Q: The target is nucleoside 2-deoxyribosyltransferase from Planctomycetota, and the sequence used, possibly one domain of it, is: MLHVYLAGAVRGTHGGWRDRIPRIDNVCFLHPGAAIPGPDPERRTELYGPADRLAVKRCDVLLAYCDRIEAGHGTAVEIGMAVALGKEVMIVCPSEETRYVWRFAVGCTPTVYSRLEDAIDVIRYAAGQVSGTARCAAT
The binder is a nanobody, numbered like the target straight along the chain, and it starts as: QVQLVESGGGLVQAGDSLRLSCAASGRTLFLTSEGWFRQAPGKERERVASISLLRGTTDYADSVKGRFTISRDNAKRTLYLQMNTLKPEDTAVYYCAARRGETRTYWGQGTQVTVSS

Predicted structure:
């Protein structure tokens, strides 16, 4: 089972990118705050940081969708953690402007794409090469 | 993070066959394509053959079509180039290459192939 942490916008007009990610056999997608149940997640900020850090530690791959020009500090922190932990870090910058804005993070990994679909194709192929029967610990 | 090691080069006569191998190690799971390049003295490095790991498709330079075959053993993470009907013009240093993402290429150290007439 390949564990893939999804870093990027969660809310607003930029949050819709996650809907473009298909279900993939042998892949468990981990989301920001997925391990913290309950209502009103914004009021539990002191728990979300540690939970997201744990999810980054558990992942094999961090996939970052870097489509924001003026925001994304949480994503940048998660990229930095994943790089420091020796995780496979995949960054998608969908425009030349985002590629420039995110240039420091881009410099930290060889695995950079302009299209989300291309990164997903690589993840699907990689998951087909990995043996495992462990169930996804969703949510 | 990826190391590529070529082997199988040497001195052969025109018309002979030779098989090159390239062993990949390190963080290879997310490589997307592999290939062979060559560089003759005083010339630019040129693509010889490539294979897409995602699609399994192969591509060849016109000068080697029908004579060279690229293949890969996925379990061994080893890329091969079978070179048949070698010509003196095939004399070069042959490099294994692998790609990750859109921009990163990893290279081996090269192996010399010399074809005498």
């Amino acid at each position: 089972m390949l564990h893939v942490y999804l870093a990027g916008a969660v809310r607003g007009t930029h949050g819709g990118w996650r809907d473009r990610i298909p279900r993939i056999d042998n892949v468990c997608f981990l989301h920001p705050g997925a391990a913290i149940p309950g209502p009103d997640p914004e009021r539990r900020t002191e728990l979300y940081g540690p939970a997201d850090r744990l999810a980054v530690k558990r992942c094999d791959v961090l996939l970052a969708y870097c489509d924001r020009i003026e925001a994304g500090h949480g994503t940048a922190v998660e990229i930095g953690m994943a790089v420091a932990l020796g995780k496979e870090v995949m960054i998608v910058c969908p425009s030349e402007e985002t590629r420039y804005v995110w240039r420091f993070a881009v410099g930290c990994t060889p695995t950079v794409y302009s299209r989300l679909e291309d990164a997903i194709d690589v993840i699907r192929y990689a998951a087909g090469q990995v043996s495992g029967t462990a169930r996804c610990a969703a949510t | 993070q990826v190391q590529l090691v070529e082997s199988g080069g040497g001195l052969v006569q025109a018309g002979d066959s030779l098989r090159l191998s390239c062993a990949a190690s390190g963080r290879t799971l997310f490589l997307t394509s592999e290939g062979w390049f060559r560089q003759a003295p005083g010339k630019e490095r040129e693509r010889v053959a490539s294979i897409s790991l995602l699609r399994g498709t192969t591509d060849y330079a016109d000068s080697v079509k029908g004579r060279f075959t690229i293949s890969r053993d996925n379990a061994k993470r080893t890329l091969y180039l079978q070179m048949n009907t070698l010509k003196p013009e095939d004399t070069a240093v042959y490099y294994c290459a692998a790609r990750r993402g859109e921009t990163r290429t990893y290279w081996g150290q090269g192996t010399q192939v010399t074809v005498s007439s």
All structures and binding effects here are computed estimates that no experiment has tested. Take F30H first: F30 sits in CDR1, and the edit swaps its aromatic ring for a smaller, more polar one. Does F30H leave binding unchanged?

A: No, binding is predicted to go down, so the starting design stays the reference. There, the binder's F30 packs against the target's V61, E88, M90, V122 and A126, a mostly greasy patch. The model finds no dependable position for H30, so its contacts can't be read. A likely reason is polarity: histidine is less at home than phenylalanine among such side chains.

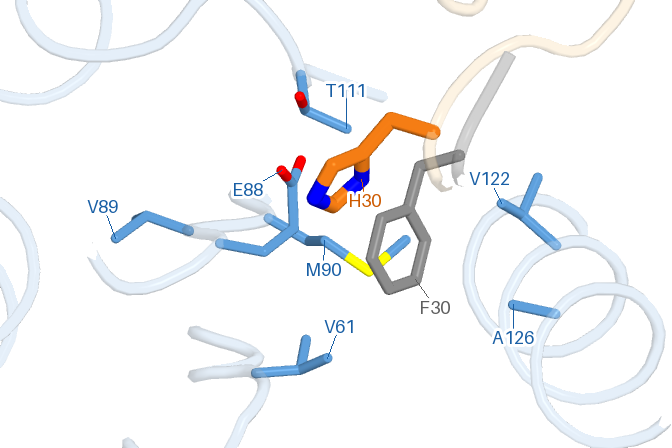
F30H laid onto the earlier design's pose, with the old side chain gray, the new one orange and target residues including V61, E88, M90 and V122 blue. The close-ups each come from a single predicted structure, whose polar contacts are dashed; the text follows the consensus of the predictions, so the two can differ.

Q: E102 is in CDR3, and E102F replaces a charged acid with a large aromatic. Would you be so kind as to tell me whether this mutant binds the target more tightly or more loosely than the reference does?

A: More loosely, by the prediction, and the reference is kept. The backbone of E102 hydrogen-bonds with the backbone of the target's V112. Its side chain hydrogen-bonds to S114, both to that residue's backbone and to its side chain, and it also packs on Y113 and S114. The one awkward neighbor is the target's D118, which carries the same charge. F102 isn't placed reliably, but a phenylalanine side chain can't form hydrogen bonds like those to S114, which probably hurts.

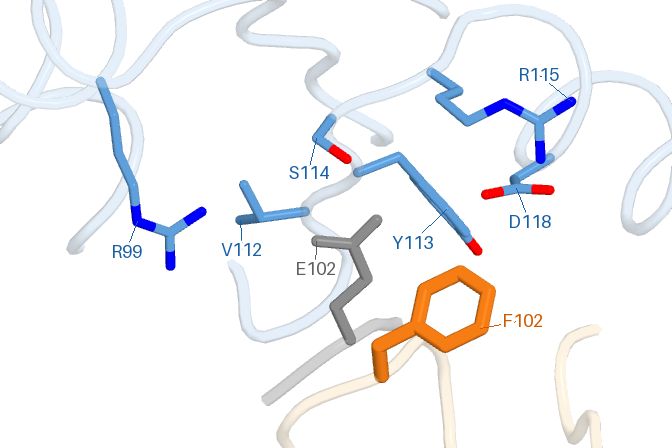
Close-up of E102F with the target's V112, Y113, S114 and D118.

Q: Back in CDR1, L29F puts an aromatic ring where there was a leucine. In what direction, if any, would it move binding to the target?

A: Downward, according to the model, so L29 stays. In the reference it packs on the target's A126, Q129 and V130. The new phenylalanine has no trustworthy placement. Both side chains are greasy, so polarity is not the obvious culprit; the ring's greater bulk may be, though the contacts don't settle it.

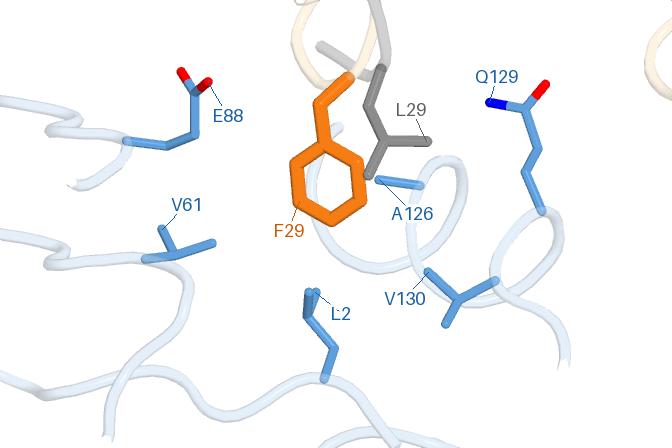
Close-up of L29F with the target's A126, Q129 and V130.

Q: The next mutant carries a pair of edits, F30D/R55S. One puts an acid in CDR1, and the other removes a positive charge from CDR2. Does the pair leave binding unchanged?

A: No, binding is expected to go down, and neither edit is carried forward. F30 gives up its packing on V61, E88, M90, V122 and A126, while R55 has only a slight contact with the target's D121 to lose. Neither new side chain is modeled with confidence. An acid at position 30 would sit near the target's own acid, E88, which is a plausible source of trouble, but the pair was tested together and the blame can't be divided.

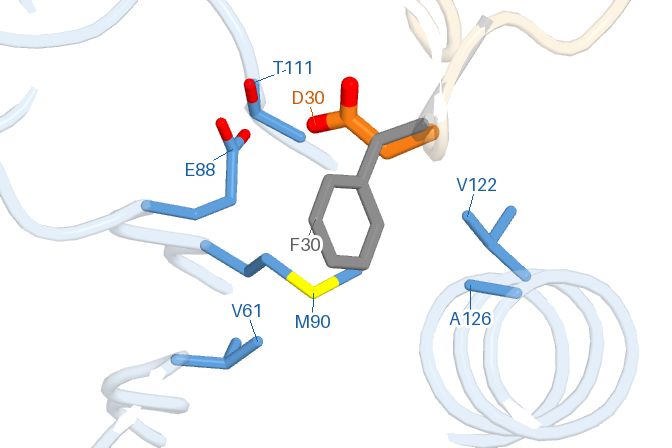
F30D laid onto the earlier design's pose, with the target's V61, E88, M90 and V122.

Q: E102Y returns to CDR3. Tyrosine is aromatic like phenylalanine but has a hydroxyl. Would you tell me whether this mutant binds more tightly or more loosely than the reference?

A: More loosely, the prediction says, and E102 remains. The position loses a side chain that hydrogen-bonds to the target's S114 and packs on Y113 and S114. Y102 has no settled pose. Its hydroxyl could in principle hydrogen-bond, but tyrosine is much bulkier than glutamate and lacks its charge, so it is probably a poor stand-in.

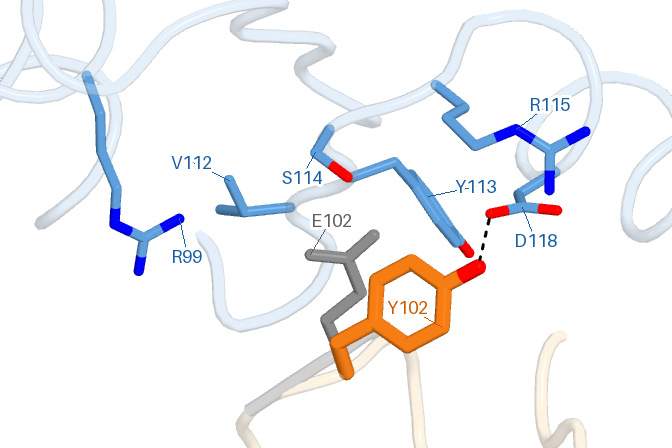
Close-up of E102Y with the target's V112, Y113, S114 and D118.

Q: E102Q is a gentler edit at the same place: nearly the same size, still polar, but without the charge. In what direction, if any, would it move binding?

A: Downward again, as predicted, and the reference is unchanged. On paper, glutamine could still hydrogen-bond to the target's S114, and it would remove the like-charge clash with D118. Yet the model can't place Q102 securely. One inference is that the acid's negative charge strengthens its hydrogen bonds to S114 by more than its closeness to D118 costs.

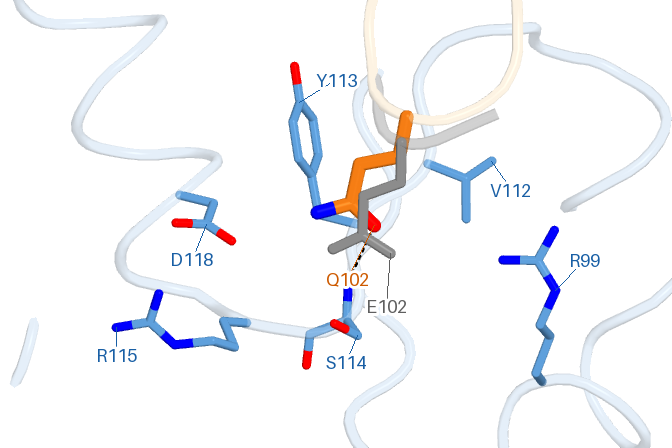
Close-up of E102Q with the target's V112, Y113, S114 and D118.

Q: Now G101V/E102T, neighboring edits in CDR3. Glycine gains a branched side chain, and glutamate becomes a short, uncharged one. Does this mutant leave binding unchanged?

A: No, binding is predicted to go down, so both original residues stay. G101 touches the target's T111, V112 and Y113 only lightly, whereas E102 supplies the hydrogen bonds to V112 and S114. Neither V101 nor T102 has a reliable pose. Threonine is shorter than glutamate and uncharged, so the S114 contacts may suffer, but valine's added bulk could matter too. The pair doesn't separate them.

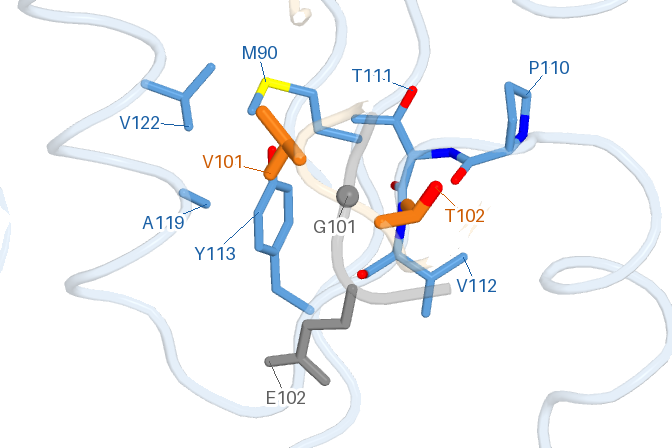
G101V/E102T laid onto the earlier design's pose, with the target's T111, V112 and Y113.

Q: G101A/R104K is milder: a single methyl group added at 101, and one positive residue exchanged for another at 104, also in CDR3. Would you say this mutant binds more tightly or more loosely than the reference?

A: More loosely, in the model's estimate, and neither edit is kept. G101 has its faint contacts with the target's T111, V112 and Y113, and R104 packs on P110. Both replacements lack a dependable placement. Charge is preserved at 104, so lost charge can't be the reason. Beyond that, the contacts don't explain the result or say which edit is responsible.

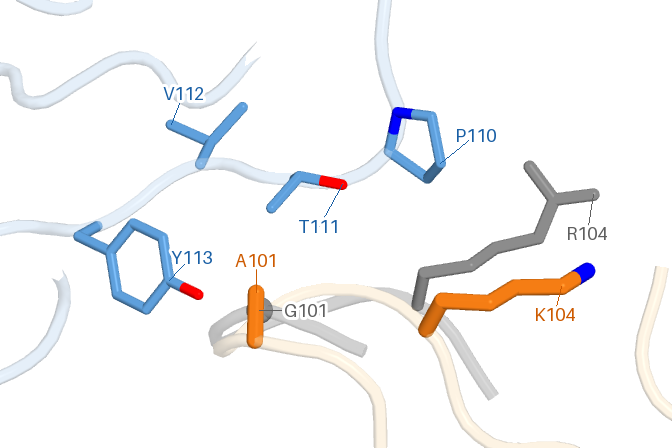
Close-up of G101A/R104K with the target's P110, T111, V112 and Y113.

Q: F30R puts a long, positively charged side chain into CDR1, with the target's acid E88 nearby. In what direction, if any, would it move binding?

A: Downward, by the prediction, so F30 stays in the reference. An attraction to E88 might seem promising, but no confident pose shows R30 making one. The rest of what F30 packs against, V61, M90, V122 and A126, is greasy, and a charged side chain is probably costly to bury there.

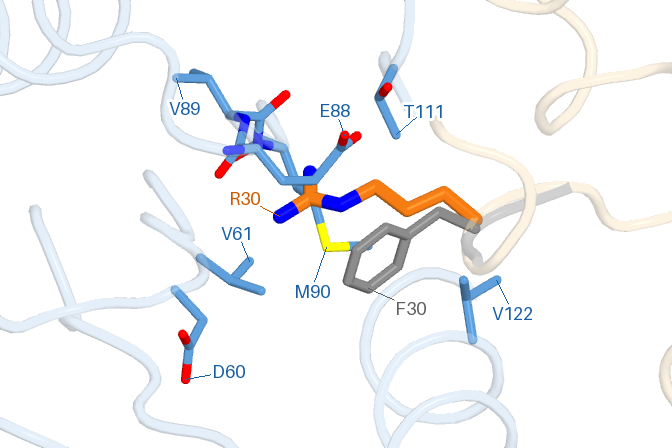
F30R laid onto the earlier design's pose, with the target's V61, E88, M90 and V122.

Q: F30L keeps position 30 greasy but swaps the aromatic ring for a smaller, branched side chain. Does it leave binding unchanged?

A: No, binding is predicted to go up, and L30 becomes part of the reference. L30 packs on the target's E88, M90, T111 and V122. It gives up F30's contacts with V61 and A126 and gains the one with T111, while neighboring L29 loses its packing on V130. That is no clear gain in contacts, so they don't fully explain the improvement. Leucine's smaller size may simply suit this greasy spot better.

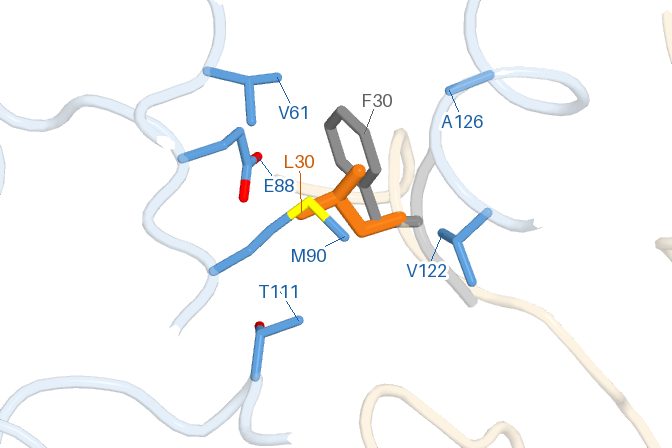
Close-up of F30L with the target's E88, M90, T111 and V122.

Q: With L30 in place, consider L54P/T103Y. The first edit puts a rigid proline in CDR2, and the second a large aromatic in CDR3. Would you tell me whether this mutant binds more tightly or more loosely than the reference?

A: More tightly, the model predicts, and both edits join the reference. L54 packs on the target's V122 and Y125; P54 packs on D121 and V122. T103 only grazes R99, whereas Y103 packs on R99 and V112. The binder's framework residues R72 and N74 also gain hydrogen bonds to Y125. Tyrosine's larger surface plausibly helps at 103, but the edits came together, so the credit is shared.

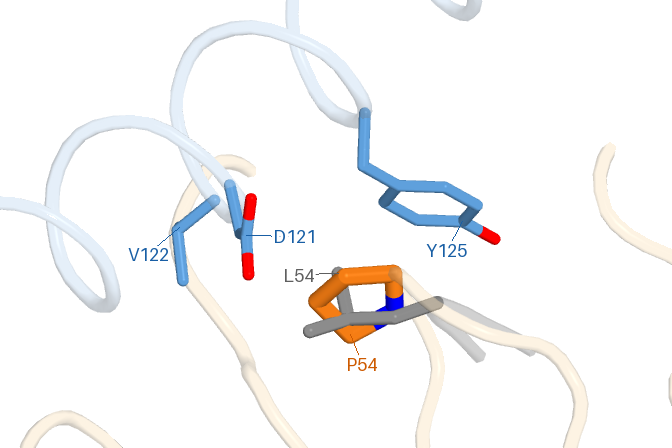
Close-up of L54P, from the L54P/T103Y mutant, with the target's D121, V122 and Y125.

Q: L29M/P54R works from that updated reference. CDR1 gets a more flexible greasy side chain, and CDR2 gets a positive charge near the target's D121. In what direction, if any, would the pair move binding?

A: Downward, as computed, so L29 and P54 are retained. L29 packs on the target's A126, while M29 shifts to E88. R54 does form a salt bridge with D121, but R55 loses its own to that same residue, and R100 loses its salt bridge with E88 and its hydrogen bond to T111. The new charge pair seems to replace an existing one rather than add to it. Which edit does more harm is unresolved.

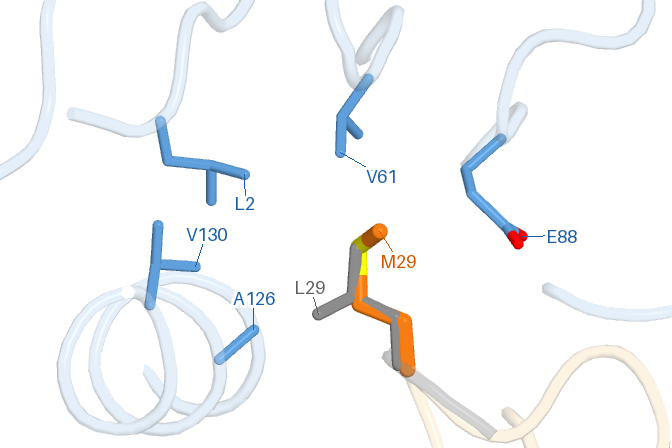
Close-up of L29M, from the L29M/P54R mutant, with the target's E88, A126 and V130.

Q: Y103P takes the CDR3 tyrosine and makes it proline, which is smaller and more rigid. Does this leave binding unchanged?

A: No, binding is predicted to go down, and by a large margin, so Y103 stays. It packs on the target's R99 and V112, and P103 has no pose to rely on. Proline offers much less surface than tyrosine and restricts the backbone, and either could be behind the loss.

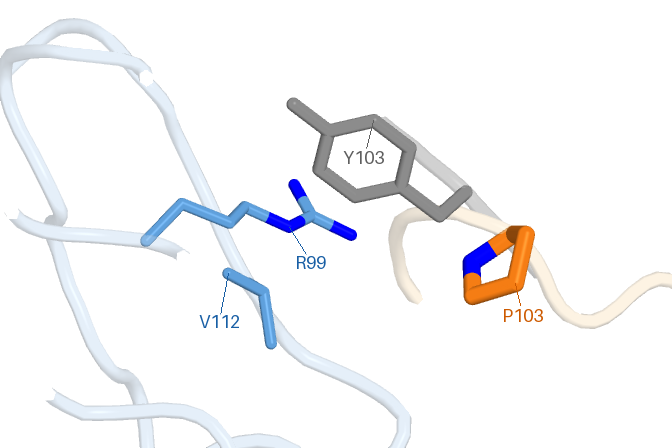
Close-up of Y103P with the target's R99 and V112.

Q: L30T/R55T puts threonine at both a greasy CDR1 position and a charged CDR2 position. Would you say this mutant binds more tightly or more loosely than the reference?

A: Far more loosely, in the prediction, and neither threonine is kept. T30 still packs on the target's E88, M90 and V122 and even hydrogen-bonds to E88, but it loses L30's contact with T111. T55 has no steady contact, so R55's salt bridge with D121 disappears. Elsewhere, R27 loses a hydrogen bond to the backbone of G86, and R100 loses one to T111. The missing charge pair is a likely contributor, though the two edits can't be told apart.

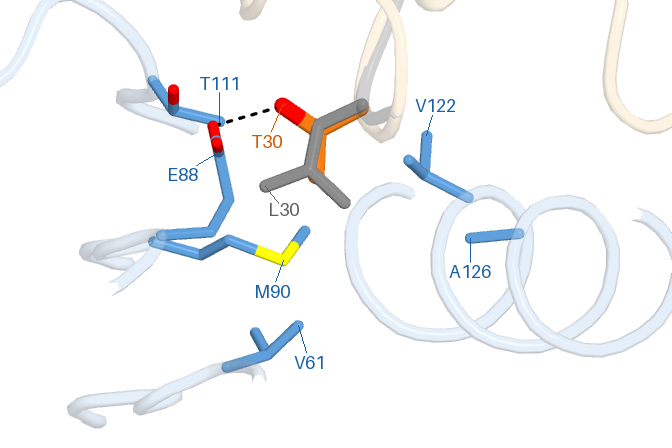
Close-up of L30T, from the L30T/R55T mutant, with the target's E88, M90, T111 and V122.

Q: R100E reverses a charge in CDR3, from positive to negative. In what direction, if any, would it move binding?

A: Sharply downward, by the model's reckoning, so R100 remains. It forms a salt bridge with the target's E88, packs on P110 and hydrogen-bonds to T111. E100 keeps the contacts with P110 and T111, but now faces E88 with a like charge. Since so much else survives, turning attraction into repulsion is the likeliest reason.

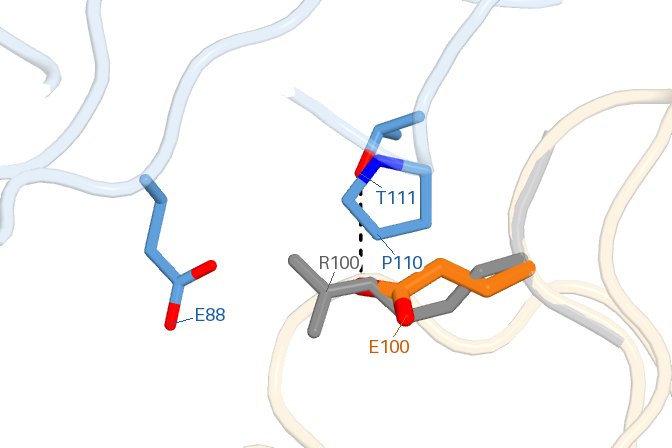
Close-up of R100E with the target's E88, P110 and T111.

Q: E102M exchanges the CDR3 acid for a flexible, greasy side chain of similar length. Does it leave binding unchanged?

A: No, binding is expected to fall, and by a wide margin, so E102 is retained. It still has its side-chain hydrogen bonds to the target's S114 and its backbone one with V112. M102 isn't placed with confidence. Methionine is uncharged and a poor hydrogen-bonding partner, so it probably can't replace what glutamate does at S114.

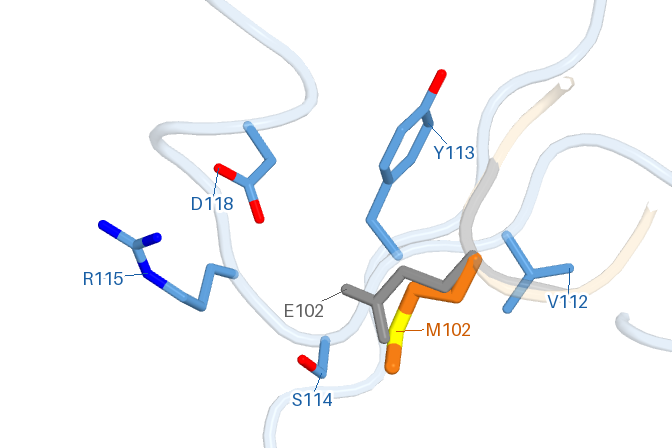
Close-up of E102M with the target's V112, Y113, S114 and D118.

Q: T32N, in CDR1, trades one small polar residue for another with an amide group. Would you tell me whether this mutant binds more tightly or more loosely than the reference?

A: More tightly, as predicted, and N32 enters the reference. T32 packs on the target's Y113 and V122. N32 keeps the packing on V122 and hydrogen-bonds to Y113, while R100 loses its hydrogen bond to T111. The new polar contact probably outweighs the lost one.

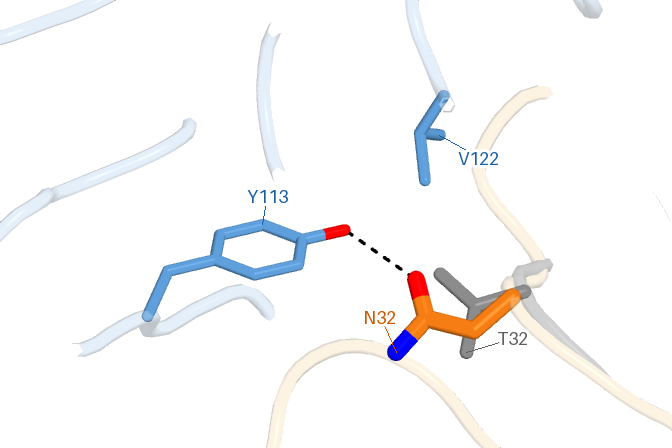
Close-up of T32N with the target's Y113 and V122.

Q: Which design is the overall best, and how does it compare with the start?

A: It is the reference as it now stands, carrying F30L, T32N, L54P and T103Y. It is predicted to bind far better than the starting design, with a confidently modeled interface, though real binding remains unknown. Its sequence is: QVQLVESGGGLVQAGDSLRLSCAASGRTLLLNSEGWFRQAPGKERERVASISLPRGTTDYADSVKGRFTISRDNAKRTLYLQMNTLKPEDTAVYYCAARRGEYRTYWGQGTQVTVSS

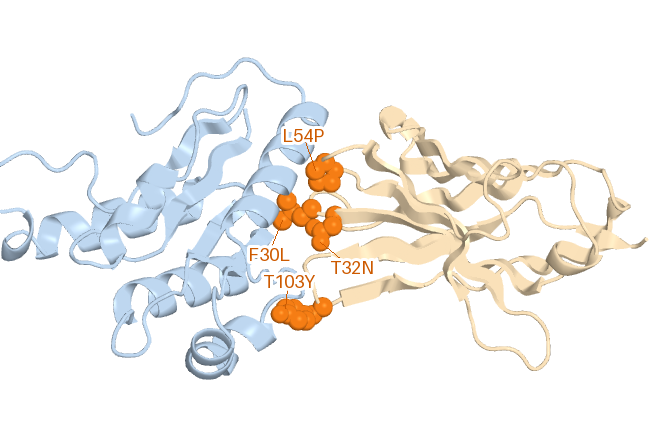
The whole final complex, with the target pale blue, the binder pale orange and the side chains that differ from the start shown as orange spheres.

Q: So what does this target want from a binder?

A: The predictions favor a greasy, mid-sized side chain at position 30, against the target's E88, M90, T111 and V122. Leucine is preferred to phenylalanine there, and histidine and arginine do worse than phenylalanine. Aspartate and threonine also appear only in losing mutants, each alongside a change at R55. Leucine is favored at 29 as well: phenylalanine is predicted to be worse, and methionine loses in a pair. At 32, asparagine is favored for its hydrogen bond to Y113.

Charge should be matched to the target. Position 100 wants a positive side chain facing E88, and a negative one is predicted to be very costly. R55 pairs with D121 in the final model, and both mutants that remove it lose, though never on its own. Position 102 wants glutamate, which hydrogen-bonds to S114 despite the nearby D118; aromatic, greasy and uncharged polar replacements all fare worse, threonine only in a pair.

At 103, tyrosine packs on R99 and V112, and proline is to be avoided. Proline at 54 came in with that tyrosine, so its own value is unproven, and arginine there lost in a pair. G101 and R104 are best left alone for now, since the edits tried there lost only in combination.